# Designing a minibinder against a BsuPI domain protein

The target is an intracellular proteinase inhibitor BsuPI domain-containing protein from a candidate division NC10 bacterium, and the sequence used may be a single domain of it. The binding site combines loops with helical segments and offers both nonpolar and charged side chains.

Target sequence: MAMAIKAAPGYWRSLLLVAFLGTSLSAAHPPGGVVVSVGGLKRISPKQTNFEVSITNNGETPIFLAGINYESGPSPELVFIEHERERDEWLTINCMDTEPPDTIRLNAGETITRKIWWELPMSVVCGNPVTSFEGRFRIQVRYFQSDAEVRAYLKKLFSNHWKEARAAAAFSEPFEVPPYQH

Starting minibinder, 71 residues: MTEEEKAQELYKFLLSKFRKIFEFLNETAKNPKTPEEIEELAEKAAEAALYDYQKNGYRKSNPIYVRAALS

Folding the sequences together gives this model.
């Protein structure tokens, strides 16, 4: 016997109607933000996983990414990989790895997708190395409001003031790497 | 793909990346370097990064290789 839901009937009907109609009308863009998603996870070997990262600008102004415009490549291209040390405590396993100095402009509503091949062990200068795909991971993407901000960030990374380099970041939902299948 | 072929692909990637980094740094350099000098720096940094990957399974951050190549 199911318990009755106390949600107001009008609110529920309105939500269902909007959701249904939204799918057929290409509903208005969600409120702004940079969205990062991970897909296509595939174990290649005990030490290699391939995946795709999609970066969507759901905001109203352009954003800028620091990176070489490769369609595919090894991590840490465009992305930082984080490993969960404790519940909701994330360690960047390739911290302070450079994005290449080129910039990618991502206009409002645009998405780019990149194929990443990820091979262990992942060495981390500022943290502990990661030698297995166990646990939860997430992808961090750093983004900027202008080309000038990207360039200033990169110059700081290559200087004695590298610890002062700061960037806005967006994160994927956490994911687990599938077990290796023979 | 053999281990040698994988290493060559990684080196080509690293060389391309470090070349672009040194070109970027050269834009505001007090004493700008020639393209040949840029290539030599990029090769030095890429070789160091590749060596760390192959020998230790461990690598330093790319800015460390850049700063070392310049010193």
């Amino acid at each position: 016997m199911a318990m009755a839901i106390k949600a107001a009937p009008g609110y529920w009907r309105s939500l269902l109607l909007v959701a249904f109609l939204g799918t057929s009308l290409s509903a208005a863009h969600p409120p702004g933000g940079v969205v990062v998603s991970v897909g296509g996870l595939k174990r290649i070997s005990p030490k290699q996983t391939n995946f795709e990262v999609s970066i969507t600008n759901n905001g109203e102004t352009p954003i800028f990414l620091a990176g070489i415009n490769y369609e595919s490549g090894p991590s840490p291209e465009l992305v930082f990989i984080e490993h969960e040390r404790e519940r909701d405590e994330w360690l960047t396993i390739n911290c302070m790895d450079t994005e290449p100095p080129d910039t990618i402009r991502l206009n409002a509503g645009e998405t780019i997708t990149r194929k990443i091949w990820w091979e262990l062990p992942m060495s981390v200068v500022c943290g502990n190395p990661v030698t297995s795909f166990e646990g939860r991971f997430r992808i961090q993407v750093r983004y900027f409001q202008s080309d000038a901000e990207v360039r200033a960030y990169l110059k700081k990374l290559f200087s004695n003031h590298w610890k002062e380099a700061r960037a806005a970041a967006a994160f994927s939902e956490p994911f687990e790497v599938p077990p290796y299948q023979h | 793909m053999t281990e040698e072929e994988k290493a060559q692909e990684l080196y080509k990637f690293l060389l391309s990346k470090f070349r672009k980094i040194f070109e970027f740094l050269n834009e505001t350099a007090k004493n700008p370097k020639t393209p040949e000098e840029i290539e030599e720096l990029a090769e030095k940094a890429a070789e160091a990064a590749l060596y760390d990957y192959q020998k230790n399974g461990y690598r330093k951050s790319n800015p460390i290789y850049v700063r070392a190549a310049l010193s």

All structures and binding predictions here come from computation rather than measurement.

At the start, the binder's helix 1 lays I21, F24 and L25 against a target surface formed by P101, R151, L154, K155 and F158. A binder loop carrying Y58 and R59 meets target D97 and S123, while helix 3 reaches target L157, F158 and W162. Each design mutates the current lead, meaning the best binder so far, and is compared with it. Mutations always refer to the binder.

## Design 1: R59K and K60F

Together, R59K and K60F are predicted to weaken binding. In the starting binder's loop, R59 forms a salt bridge with target D97 and rests against S123, while K60 only grazes D97. The variant cannot be placed with confidence, so its contacts are unknown and neither mutation can yet be blamed.

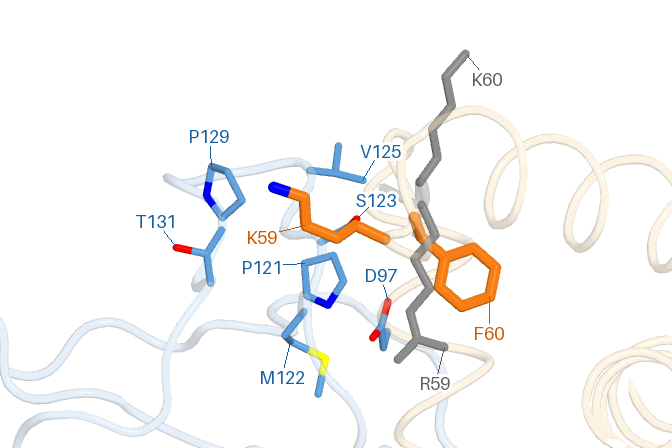
R59K and K60F, overlaid on the earlier pose near target D97, S123 and V125, with old side chains gray, new ones orange and target residues blue. Each close-up shows one of several predicted models, with close polar atoms joined by dashes; the description keeps to bonds found in a majority of the models.

## Design 2: Q8R and R67Y

With Q8R and R67Y, predicted affinity is essentially unchanged. Position 8, in helix 1, makes no stable target contact either way. In helix 3, R67 hydrogen-bonds to the backbone of target L157 and lies against W162, and tyrosine does neither. New contacts elsewhere, including binder F24 with target F158, may compensate. The starting binder remains the current lead.

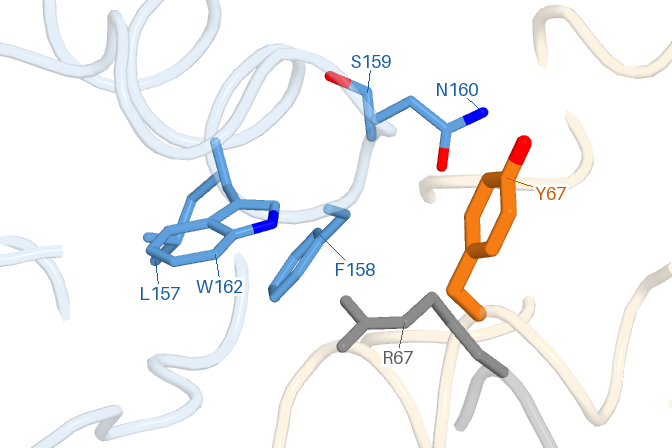
R67Y beside target L157, F158 and W162.

## Design 3: R59K

R59K alone is computed to be roughly neutral and is not kept. Lysine still touches target S123 but loses the salt bridge to D97, while other contacts appear, including a hydrogen bond from binder Y53 to target E119. This points to K60F, alone or in combination, as the likely trouble in design 1.

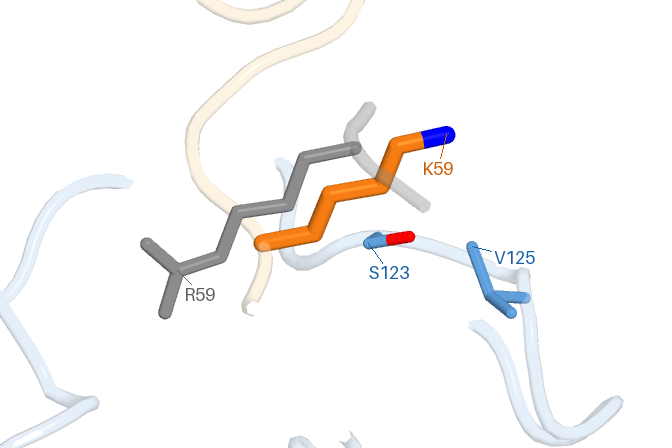
R59K near target S123 and V125, with the old binder overlaid on the new pose.

## Design 4: P63E

P63E is predicted to strengthen binding. Proline and glutamate both contact target F158 from the start of helix 3, so the local contact does not explain the gain. The differences lie in helix 1, where binder K20 gains a salt bridge to target E99, K17 touches E99, and I21 meets P100. The binder may be settling differently on the site. This design becomes the current lead.

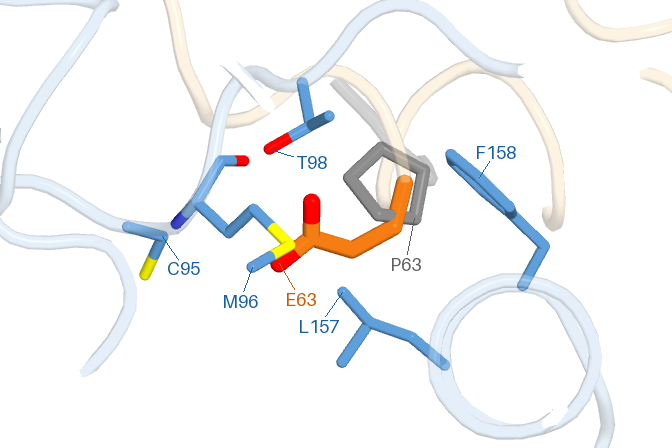
P63E among target C95, T98, L157 and F158.

## Design 5: K60G

Predicted binding is weaker with K60G. The loop lysine only brushes target V125, so there is little direct contact to lose, yet the variant has no reliable pose. Position 60 may help shape the loop, which could explain why both flexible glycine and, in design 1, bulky phenylalanine accompany losses.

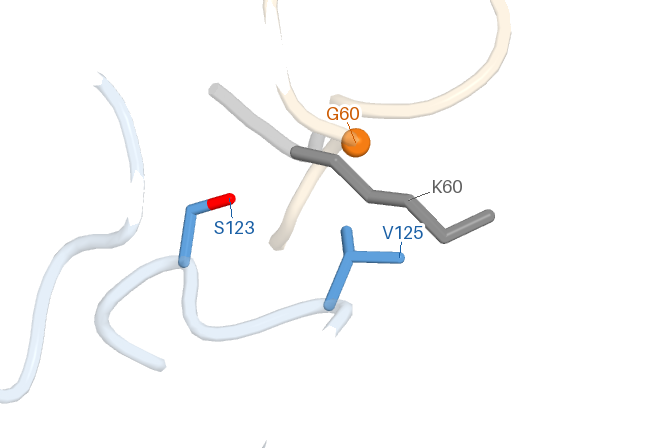
K60G near target S123 and V125.

## Design 6: F24T and S61D

Combining F24T with S61D gives a large predicted loss. Binder F24 nestles among target P100, R151, L154 and K155, where an aromatic ring can cover both nonpolar residues and the carbon stems of charged ones. Threonine is probably too small for that job. S61D, meanwhile, adds a charge at a loop position that touches target C95. The pose is uncertain, and either mutation could be responsible.

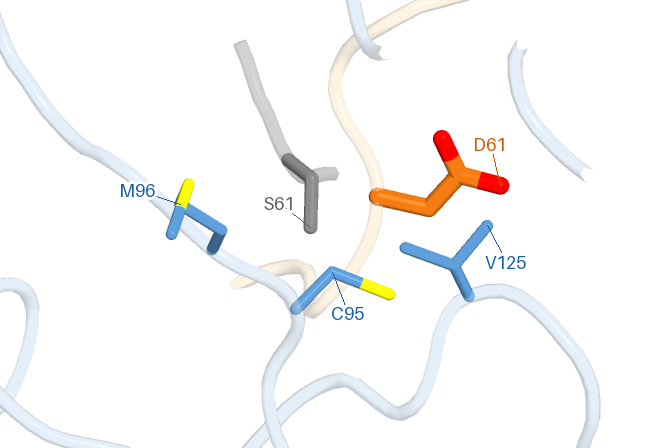
S61D near target C95, M96 and V125, with the variant overlaid on the earlier pose.

## Design 7: R67Y

On its own, R67Y is computed to be unfavorable. Tyrosine again gives up the hydrogen bond to the target's L157 backbone and the contact with W162. Arginine's long, flexible side chain seems better able to reach both. Design 2 had a different background and an added Q8R, either of which may have masked this cost.

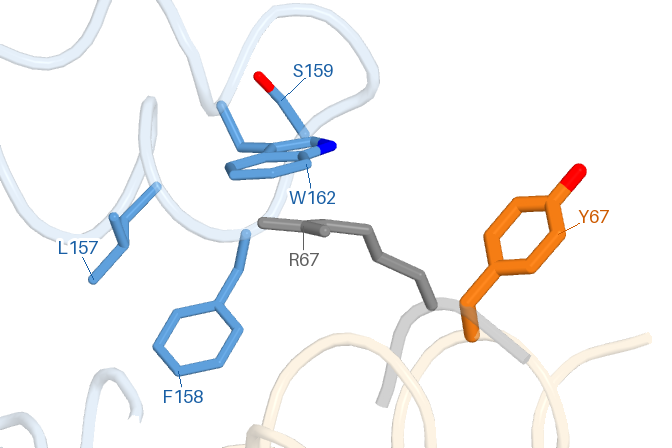
R67Y next to target L157, S159 and W162.

## Design 8: K20Y and F24S

Predicted affinity is far lower with K20Y and F24S, both in helix 1. Tyrosine cannot reproduce the salt bridge from K20 to target E99, and serine offers little of the surface that F24 presents to P100 and L154. No dependable pose emerges. Two large losses now involve shrinking F24, although each includes a second mutation.

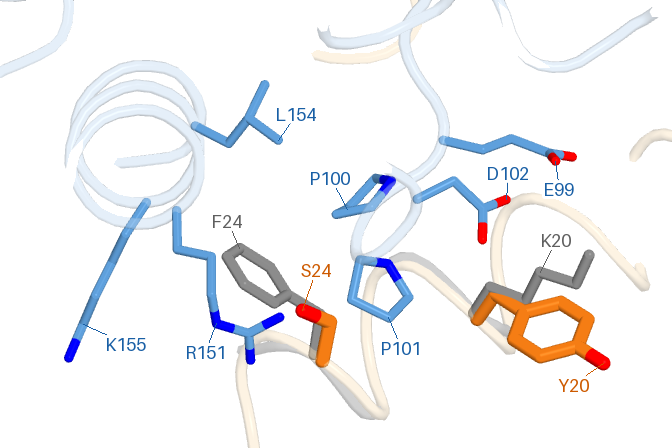
K20Y and F24S near target E99, P100, R151, L154 and K155, overlaid on the earlier pose.

## Design 9: S61P and N62A

The pair S61P and N62A brings a predicted gain. Proline keeps serine's contact with target C95. At the start of helix 3, alanine gives up asparagine's hydrogen bond to target D97 and only skims D97 and T98. These contacts do not account for the improvement. Proline restricts the backbone and alanine favors helices, so the pair may steady the junction between loop and helix. Both enter the current lead.

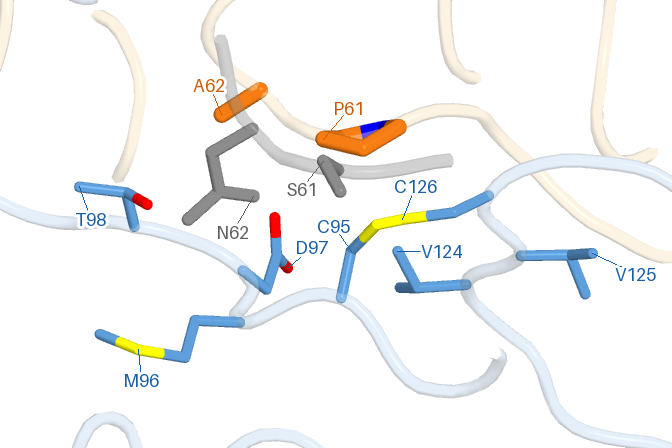
S61P and N62A near target C95, D97, T98 and V124.

## Design 10: R59K

In this background, R59K is predicted to weaken binding sharply. R59 now combines its salt bridge to target D97 with packing on V124 and backbone-to-backbone hydrogen bonds to S123 and V125. Lysine forms salt bridges with target E77 and D97 but loses the rest, and binder Y58 leaves target P129.

Charge alone is evidently not enough. Arginine seems to hold the loop where its backbone can pair with the target's. That pairing was absent when design 3 was made, which may be why the same mutation was harmless there.

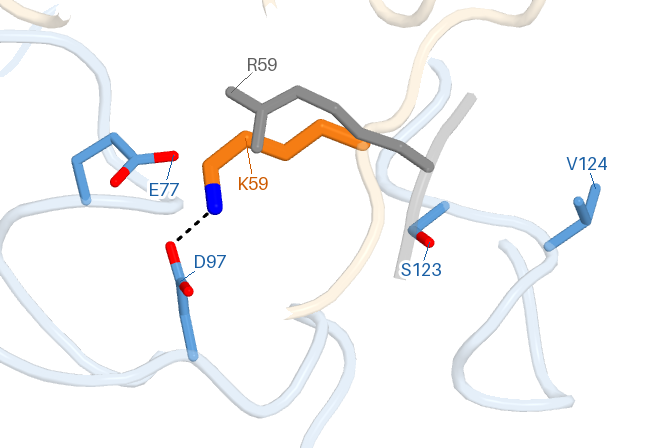
R59K among target E77, D97, S123 and V124.

## Design 11: R67A

R67A lowers predicted affinity. Alanine makes no lasting target contact, presumably because it is too short to reach the L157 backbone or W162. Since both a small side chain and a large aromatic one lose these contacts, bulk alone does not seem to be the requirement.

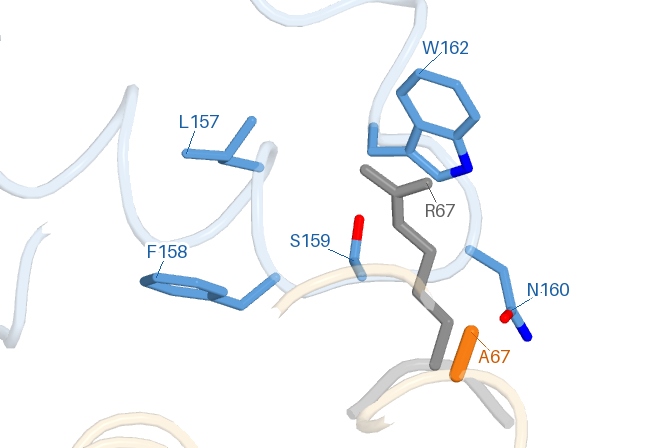
R67A facing target L157, F158 and W162.

## Design 12: R59Y

Predicted binding is much weaker with R59Y. Tyrosine makes only glancing contact with target E77, D97 and S123. The salt bridge and backbone pairing both disappear, and binder Y58 loses target V125. As with lysine in design 10, replacing the arginine appears to unseat the neighboring loop as well.

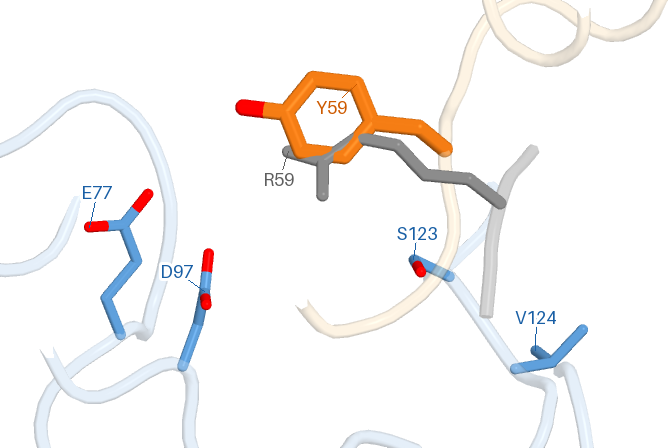
R59Y near target E77, D97, S123 and V124.

## Design 13: I21K and G57F

I21K with G57F is computed to be strongly unfavorable. In helix 1, I21 lies against target P100 and F158, a nonpolar setting likely to suit lysine poorly. G57, a loop residue just touching target M122, may lack the room or backbone geometry for phenylalanine. Without a trustworthy pose or single mutants, these explanations cannot be separated.

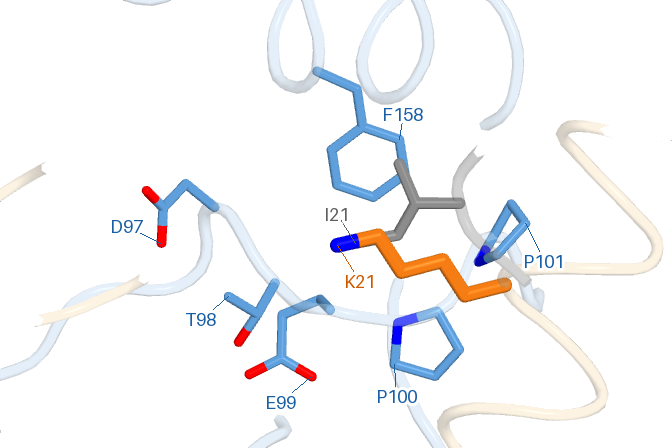
I21K near target P100, P101 and F158.

## Design 14: F13L and K17Y

Two helix 1 mutations, F13L and K17Y, produce a predicted loss. F13 has only a marginal contact with target E99, which leucine drops. K17 forms salt bridges with target E77, D97 and E99 and hydrogen-bonds to the D97 backbone, whereas tyrosine engages only D97. Removing a positive charge from this acidic cluster is the likelier cause, though it is not tested alone.

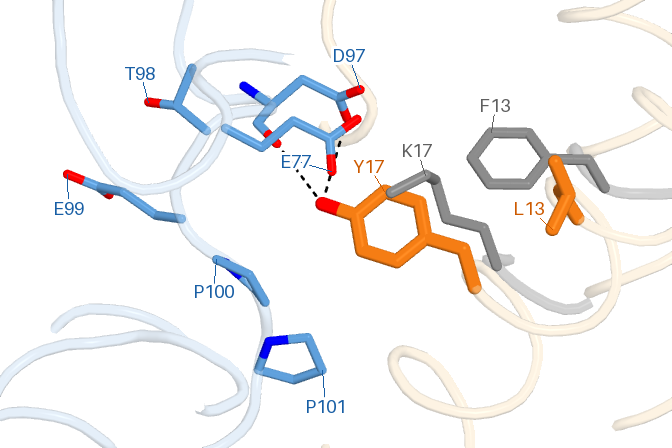
F13L and K17Y near target E77, D97 and E99.

## Design 15: T28D and A69L

Predicted affinity is higher with T28D and A69L. In the loop after helix 1, T28 hydrogen-bonds to target K155, and aspartate replaces this with packing and a salt bridge. Position 69, in helix 3, has no persistent target contact before or after. The new charge pair is a plausible cause, but leucine could help indirectly.

The gain comes even though binder E63 moves near the like-charged target D97 and Y58 loses target P129. The current lead takes both mutations.

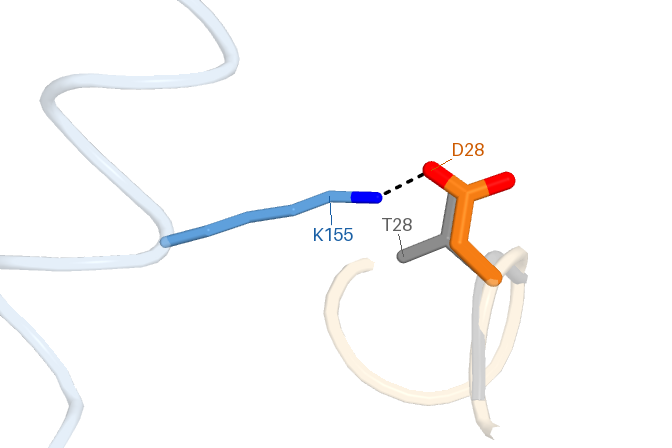
T28D beside target K155.

## Design 16: F13N and F24Q

F13N and F24Q are predicted to weaken binding greatly. Asparagine loses the contact that F13 now makes with target E77. Glutamine at 24 still touches target P100 and P101 but no longer reaches R151, L154 or K155. Binder K17 also loses its salt bridge to E77. The result fits a need for a large nonpolar residue at 24, although F13N may contribute.

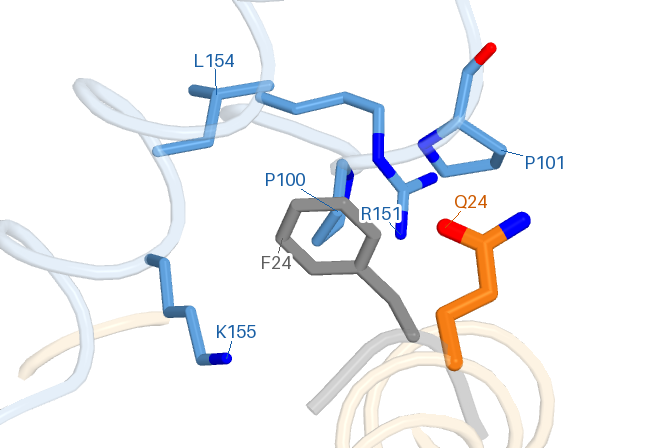
F24Q among target P100, P101, R151, L154 and K155.

## Design 17: E27R and R67L

A large predicted loss follows E27R and R67L. In helix 1, E27 forms a salt bridge with target R151, and arginine turns that into a close approach of two positive charges. Leucine at 67 touches target F158 and S159 but gives up the L157 hydrogen bond and W162. Binder K17 also loses packing on target D97. Both mutations probably cost something.

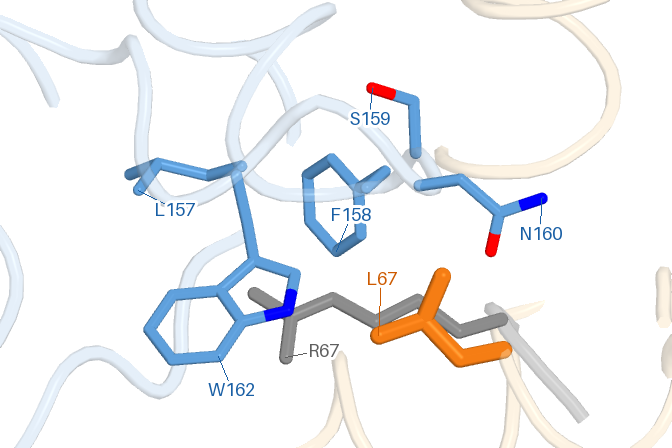
R67L near target L157, F158, S159 and W162.

## The final design

The best binder overall is design 15, which carries T28D, S61P, N62A, P63E and A69L. Its predicted binding is much stronger than that of the starting binder, and its interface is modelled with confidence.

Final sequence: MTEEEKAQELYKFLLSKFRKIFEFLNEDAKNPKTPEEIEELAEKAAEAALYDYQKNGYRKPAEIYVRALLS

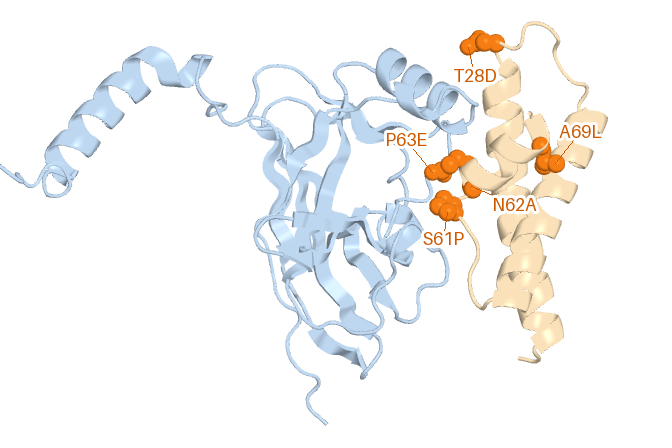
The final complex, with the target pale blue, the binder pale orange and side chains that differ from the start shown as orange spheres.

## What this target wants from a binder

The predictions favor a nonpolar core. Binder I21, F24, L25 and V66 together cover target P100, P101, L154 and F158. Every design with a smaller, polar residue at 24 or lysine at 21 fares much worse, though always alongside another mutation.

Around that core, they favor complementary charges: binder K17 and K20 toward the acidic group of target E77, D97 and E99, and binder E27 and D28 toward target R151 and K155. Removing or reversing these charges is best avoided.

The clearest single-mutation evidence concerns two binder arginines. R59 pairs with target D97 while its backbone bonds to S123 and V125, and once that arrangement forms, even lysine is a poor substitute. R67 reaches the target's L157 backbone and W162, which tyrosine, alanine and leucine all fail to do.

Finally, the predictions favor P61, A62 and E63 where the binder's loop enters helix 3, and lysine over glycine or, probably, phenylalanine at 60. Direct contacts explain little here, so the likely requirement is a backbone shape that keeps the neighboring residues on the target.